# Fitting a minibinder to a strand edge and its neighboring helix

This site on the UPF0102 protein A3J43_04410, from Candidatus Uhrbacteria, poses a mixed chemical problem. A strand edge offers backbone hydrogen bonds, while the helix beside it sets nonpolar side chains among long, charged ones. A 65-residue minibinder has to accommodate both.

Target sequence: MGKPHPKGIQGEDIAARYLSGKGYDVRERNVHYRGGELDIVAFDPAQKELVFVEVKSRSSRLFGWPEEDVRERKRTRLRLAAGLYLGSHRQYRTAPYRFDIIAIELRETSARVTHYKNVEIR

Starting binder: MEKFKKPTEEEAKKLYEEDNTYAIFFKEVEDISDKYAKVDAYLFDPDAPKNPFKFIGEMDRKKPQ

All structures and binding changes here are computed, not measured in the lab.

Initially, binder Tyr22, Ile24 and Phe26 pair backbone to backbone with target Val113, Ala111 and Thr109, while the binder's second and third strands meet the helix. Each variant edits the incumbent, the best binder so far.

## F4M/L15R/Y16F/I56F

Binder Phe4 rests on target Thr109, and binder Ile56 on target Arg17. In the binder's helix, Leu15 grazes target Arg112 and Tyr16 has no lasting contact. Upon these edits, the complex is predicted to form far less readily. No reliable pose emerges, so contacts cannot identify the cause.

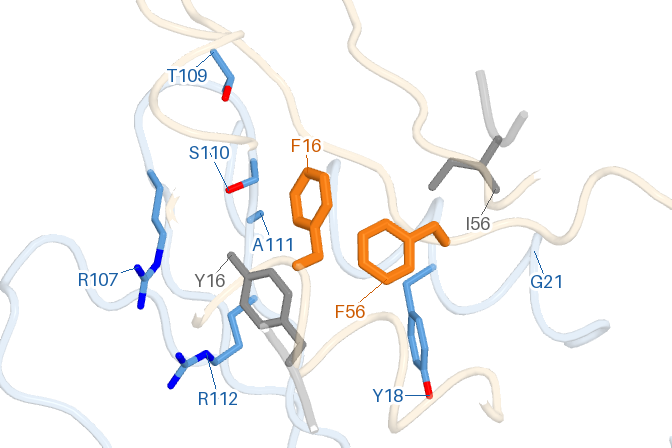
I56F and Y16F on the earlier pose, with old side chains gray, new ones orange and target residues, including Tyr18 and Arg112, blue. The close-ups each come from a single predicted structure, whose polar contacts are dashed; a bond that most other predictions lack is treated as absent in the text.

## T21D

Binder Thr21, in a loop, lies against target Arg112 and hydrogen-bonds to target Thr114. With T21D, the modelled binder grips the target worse. Aspartate keeps both contacts and adds a salt bridge to that arginine. Stripping water from the carboxylate may cost more than the ion pair returns.

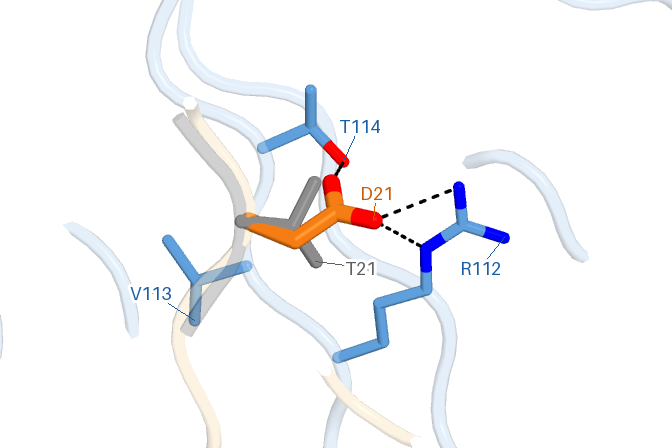
T21D beside target Arg112, Val113 and Thr114.

## L15I

Leu15, in the binder's helix, only brushes target Arg112. Modeling suggests that, upon L15I, the binder retains its affinity. Isoleucine instead brushes target Arg107, apparently trading one marginal contact for another. The edit is not kept.

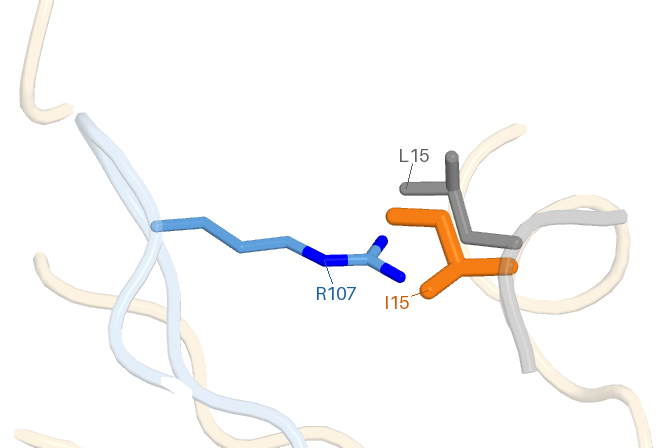
L15I near target Arg107.

## L15F/Y16W/Y22F/K54Y

Binder Tyr22 leans on target Tyr18 and Lys22 and pairs with target Val113; binder Leu15, Tyr16 and Lys54 make little or no contact. Compared with the incumbent, these edits produce looser predicted binding. The pose changes: binder Trp16 takes over target Tyr18 and Lys22, and binder Phe22 pairs with target Ala111. Competition between the rings may shift the strand register.

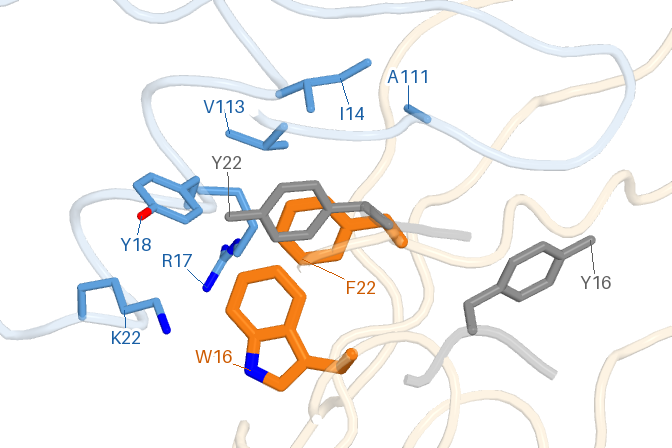
Y22F and Y16W near target Tyr18, Lys22 and Ala111, with the old binder laid onto the new pose.

## N20L/K54L/I56Q/R61N

Binder Asn20 and Arg61 hydrogen-bond to the backbone of target His115 and Glu108, respectively. Binder Lys54 skims target Gly21, and binder Ile56 contacts target Arg17. Upon these edits, the modelled complex forms much less readily. It has no dependable pose; losing two side chains that bond to backbone is one possible cause.

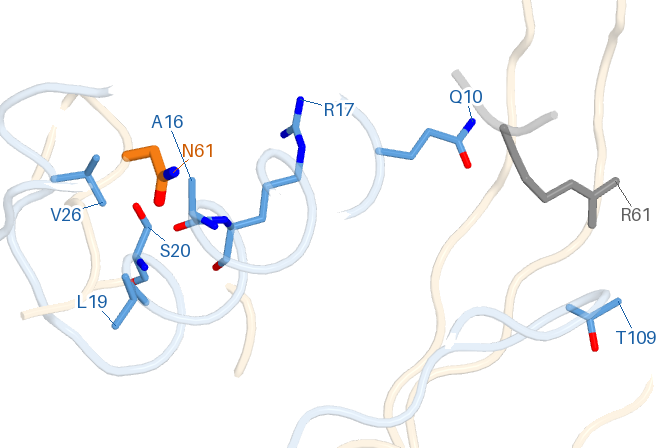
R61N on the earlier pose, with target Gln10, Arg17 and Thr109.

## A23V/D40Q/I56L/K62E

Of these binder strand residues, only Ile56 has a firm partner, target Arg17. Binder Ala23 and Lys62 graze target Ala111 and Gln10, while binder Asp40 makes no steady contact. With these edits, the binder is predicted to grip better, and it becomes the incumbent.

Binder Leu56 still packs against target Arg17 and adds a hydrogen bond to it from its own backbone. Binder Glu62 likewise bonds to target Gln10, although binder Phe26 loses target Thr109. Leucine branches farther from the backbone than isoleucine, which may let the third strand settle against the helix, but no edit is tested alone.

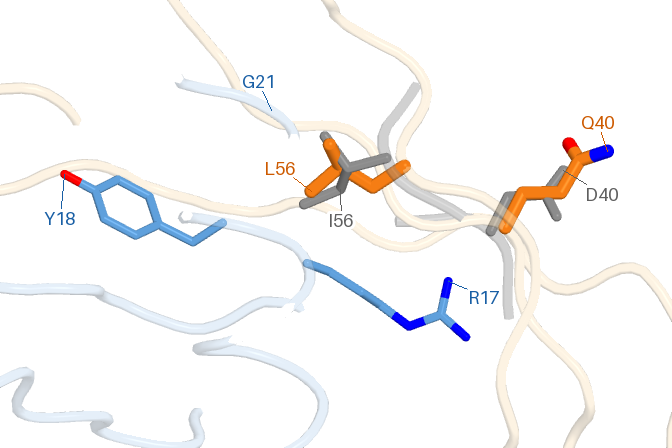
I56L and D40Q, with target Arg17, Tyr18 and Gly21.

## E2T/E18A/I24L/M59I

Binder Glu2 sits near the like-charged target Glu108, and binder Glu18 forms a salt bridge with target Arg112. Binder Ile24 nestles against target Tyr18 and Val113, and binder Met59 against target Ile14 and Arg17. Modeling suggests that the edited binder loses affinity. Binder Thr2 bonds to target Glu108 and binder Ile59 keeps its partners, but the salt bridge disappears and binder Leu24 retains only backbone pairing. Those losses plausibly outweigh the relieved repulsion.

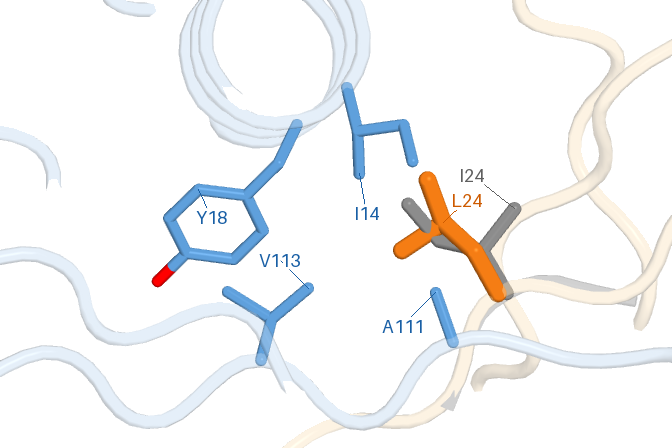
I24L among target Ile14, Tyr18, Ala111 and Val113.

## K3E/I24T/D60E/E62Q

Binder Ile24 covers target Tyr18 and Val113, the backbone of binder Glu62 bonds to target Gln10, and binder Lys3 and Asp60 are peripheral. Against the incumbent, this set produces much looser computed binding. Binder Thr24 adds a hydrogen bond to the backbone of target Ala111 but loses the packing, and the bond to target Gln10 goes. Threonine may be too small and polar for this patch.

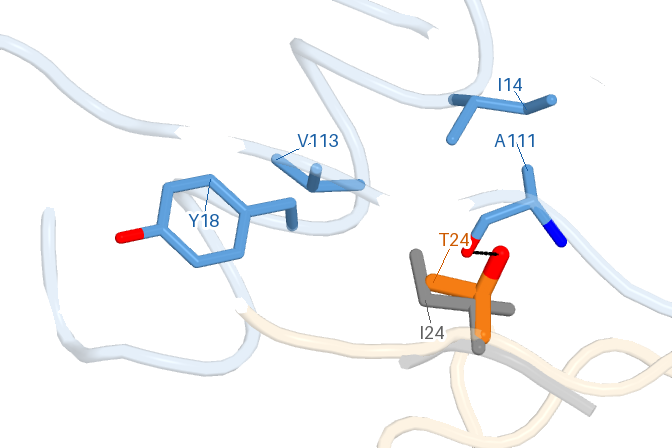
I24T with target Ile14, Tyr18, Ala111 and Val113.

## K54L/L56I/E58A/R61E

Along the binder's third strand, Lys54 bonds to target Gly21, Leu56 and Glu58 bond to target Arg17, and Arg61 bonds to target Gln10 and Arg107. Upon these edits, the complex is expected to form far less readily. No trustworthy pose results. Reversing a charge near target Glu108 could contribute.

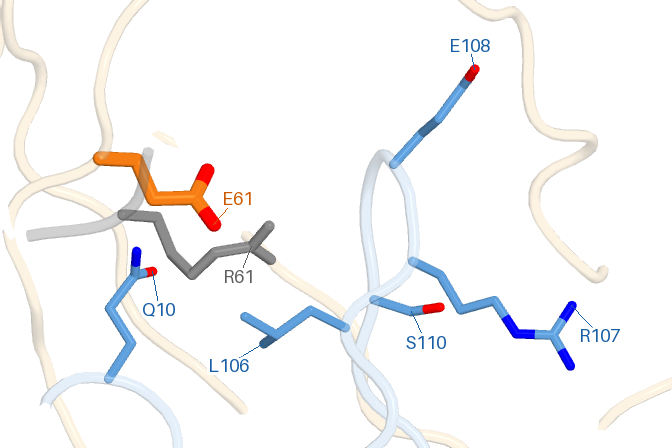
R61E on the earlier pose, near target Gln10, Arg107 and Glu108.

## V23L/S33D/L56I/R61W

Binder Val23 skims the target strand, and binder Ser33 has no steady partner. Binder Leu56 bonds to target Arg17, and binder Arg61 to target Gln10 and Arg107. With these edits, the modelled grip is worse. Binder Trp61 lies against target Gln10 and Leu106 without arginine's hydrogen bonds, and binder Ile56 loses its backbone bond. The added packing seemingly fails to compensate.

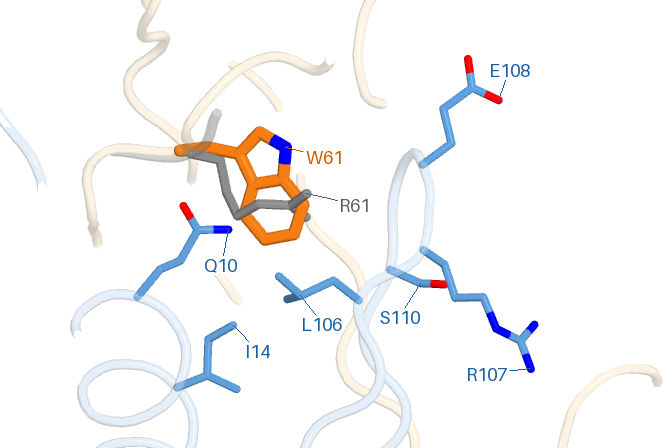
R61W beside target Gln10, Leu106 and Arg107.

## F26W/L43Y/L56Q/G57F

Binder Phe26 contacts target Ile14, Ser110 and Ala111, and binder Leu43 meets target Gly21 and Lys22. Binder Leu56 holds target Arg17, which binder Gly57 grazes. Modeling suggests a large loss of affinity upon these edits. The pose is uncertain, though three enlarged residues could crowd the interface or distort the binder's sheet.

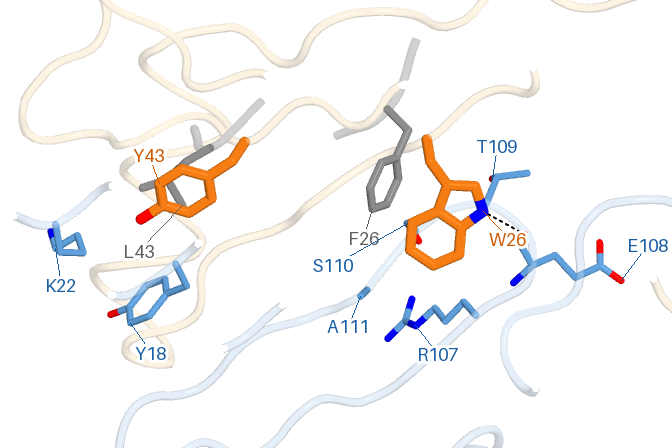
F26W and L43Y, with target Tyr18, Lys22, Ser110 and Ala111.

## F26H

Binder Phe26 spans target Ile14 on the helix and target Ser110 and Ala111 on the strand. F26H produces looser predicted binding than the incumbent's. Histidine regains backbone pairing with target Thr109 but loses target Ile14 and Ala111, suggesting that a smaller, more polar ring covers this nonpolar surface poorly.

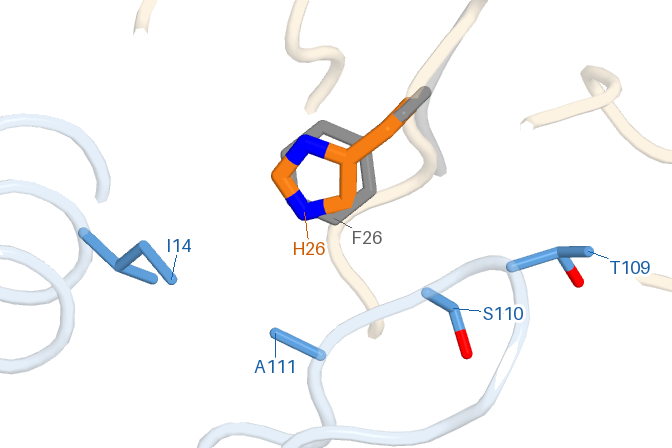
F26H among target Ile14, Thr109, Ser110 and Ala111.

## N20L

Asn20, in a binder loop, pairs backbone to backbone with target His115. Upon N20L, the computed complex forms less readily. Leucine makes no lasting contact, and binder Thr21 loses its bond to target Thr114, although binder Asp19 gains salt bridges. Asparagine may favor a loop shape that supports the pairing.

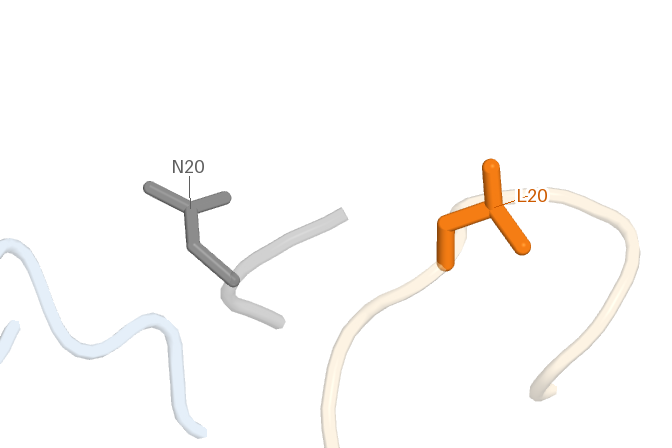
N20L, with the old binder laid onto the new pose and no target residue close enough to draw.

## Y36F/L43N/L56M/E58D

On the binder's second strand, Tyr36 bonds to the backbone of target His5, and Leu43 covers target Gly21 and Lys22. Binder Leu56 and Glu58 bond to target Arg17. With these edits, the predicted grip is far worse. No convincing pose remains; losing the tyrosine hydroxyl and making position 43 polar are both plausible contributors.

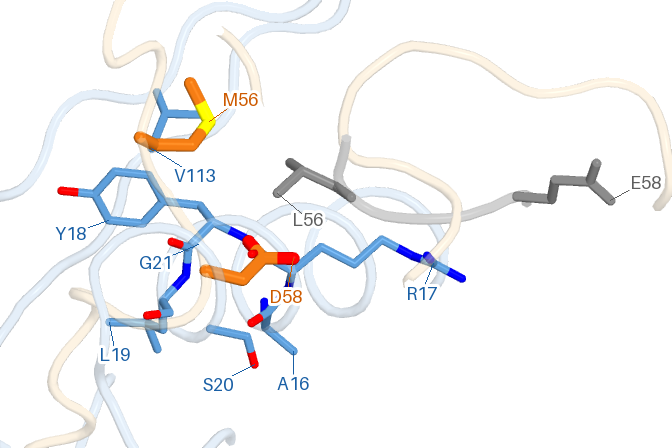
L56M and E58D on the earlier pose, near target Arg17, Tyr18 and Gly21.

## N20D/Y36H/E58T/E62R

Binder Asn20, Tyr36, Glu58 and Glu62 hydrogen-bond to target His115, His5, Arg17 and Gln10, respectively. Modeling suggests that, upon these edits, the binder loses affinity. Only binder Thr58 preserves its bond, so the loss probably arises among the other three positions.

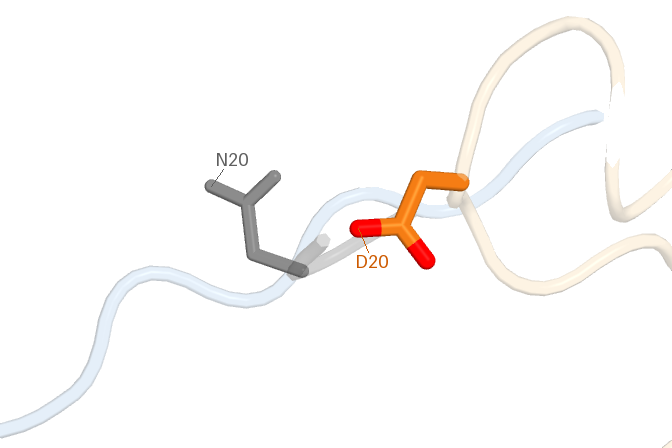
N20D, with the old binder overlaid on the new pose and no target residue within drawing range.

## E2D/P7I/L56I/R61W

Binder Glu2 lies near target Glu108, and binder Pro7 has no steady contact. Binder Leu56 bonds to target Arg17, and binder Arg61 to target Gln10 and Arg107. Relative to the incumbent, these edits produce looser modelled binding. Positions 56 and 61 again keep packing but lose hydrogen bonds. The recurrence casts suspicion on L56I/R61W without separating the two.

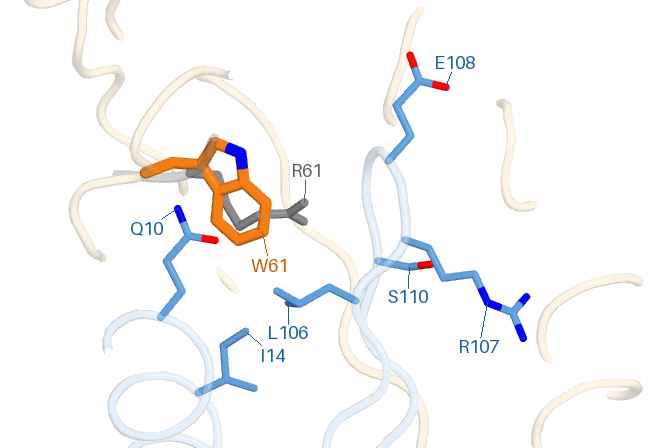
R61W with target Gln10, Ile14 and Leu106.

## T8L

Thr8, in the binder's helix, makes no lasting target contact. Upon T8L, the complex is predicted to form more readily, and this variant becomes the incumbent.

Leucine has no steady target contact either, but binder Glu11 now forms a salt bridge with target Arg112, and binder Leu15 packs against that arginine. Binder Phe26 regains backbone pairing with target Thr109, and binder Glu2 no longer sits near target Glu108, while binder Phe4 and Phe25 lose packing. The effect appears indirect, perhaps because leucine stabilizes or repositions the helix.

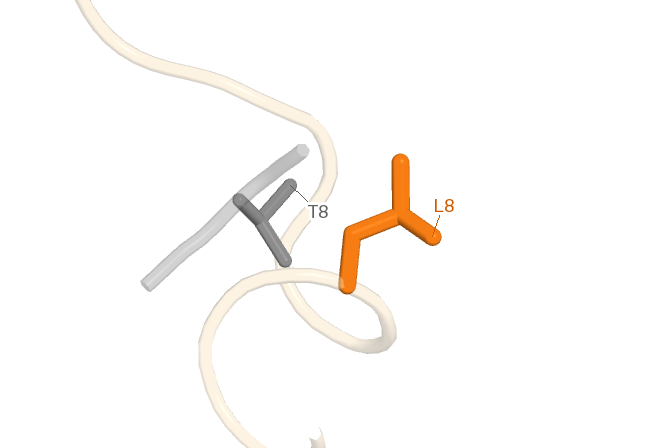
T8L, with the old binder superposed on the new pose and no target residue near enough to show.

## E58I

Glu58, on the binder's third strand, bonds through its backbone to target Arg17. With E58I, the modelled binder grips about the same. Isoleucine preserves the bond, which presumably depends little on the side chain. The edit is not kept.

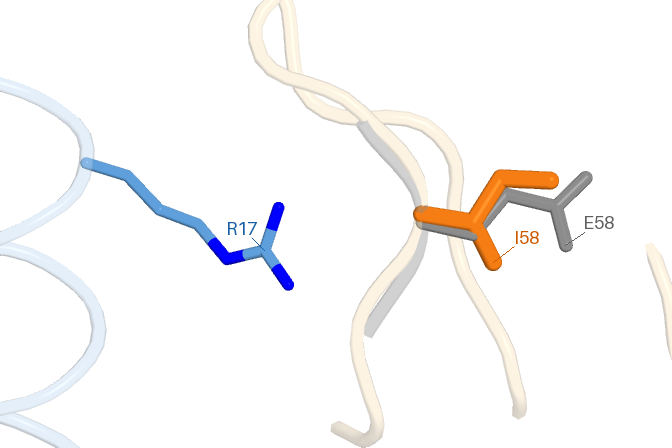
E58I beside target Arg17.

## T8L/A23V/D40Q/I56L/K62E

The best design overall carries these five edits. It has a confidently modelled interface and is predicted to bind far better than the starting binder.

Final binder: MEKFKKPLEEEAKKLYEEDNTYVIFFKEVEDISDKYAKVQAYLFDPDAPKNPFKFLGEMDREKPQ

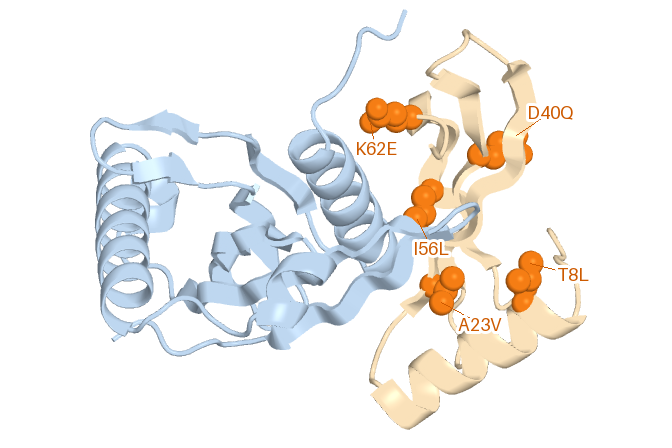
The final complex, with the target pale blue, the binder pale orange and side chains that differ from the start as orange spheres.

The predictions favor a binder strand that pairs with the target's edge while covering the adjoining nonpolar surface. Binder Tyr22 supplies a ring against target Tyr18 and Lys22, binder Ile24 a branched hydrocarbon against target Val113, and binder Phe26 a nonpolar ring against target Ile14. Single edits support keeping binder Phe26 and the neutral, polar loop residues Asn20 and Thr21. They also favor leucine at position 8, apparently for indirect reasons.

Elsewhere on the binder, the predictions favor Tyr36 for its hydroxyl, Leu43, Leu56 and Met59 for packing along the target helix, and Lys54 and Arg61 as donors to target backbone. These preferences rest on grouped edits and are less certain. Position 58 accepts glutamate or isoleucine.

The models argue against polar replacements at binder positions 24 and 26, aspartate at 21, and changing several of the sheet's contacts to bulkier residues at once. An added salt bridge or hydrogen bond does not by itself ensure tighter predicted binding, especially when nonpolar packing is lost in exchange.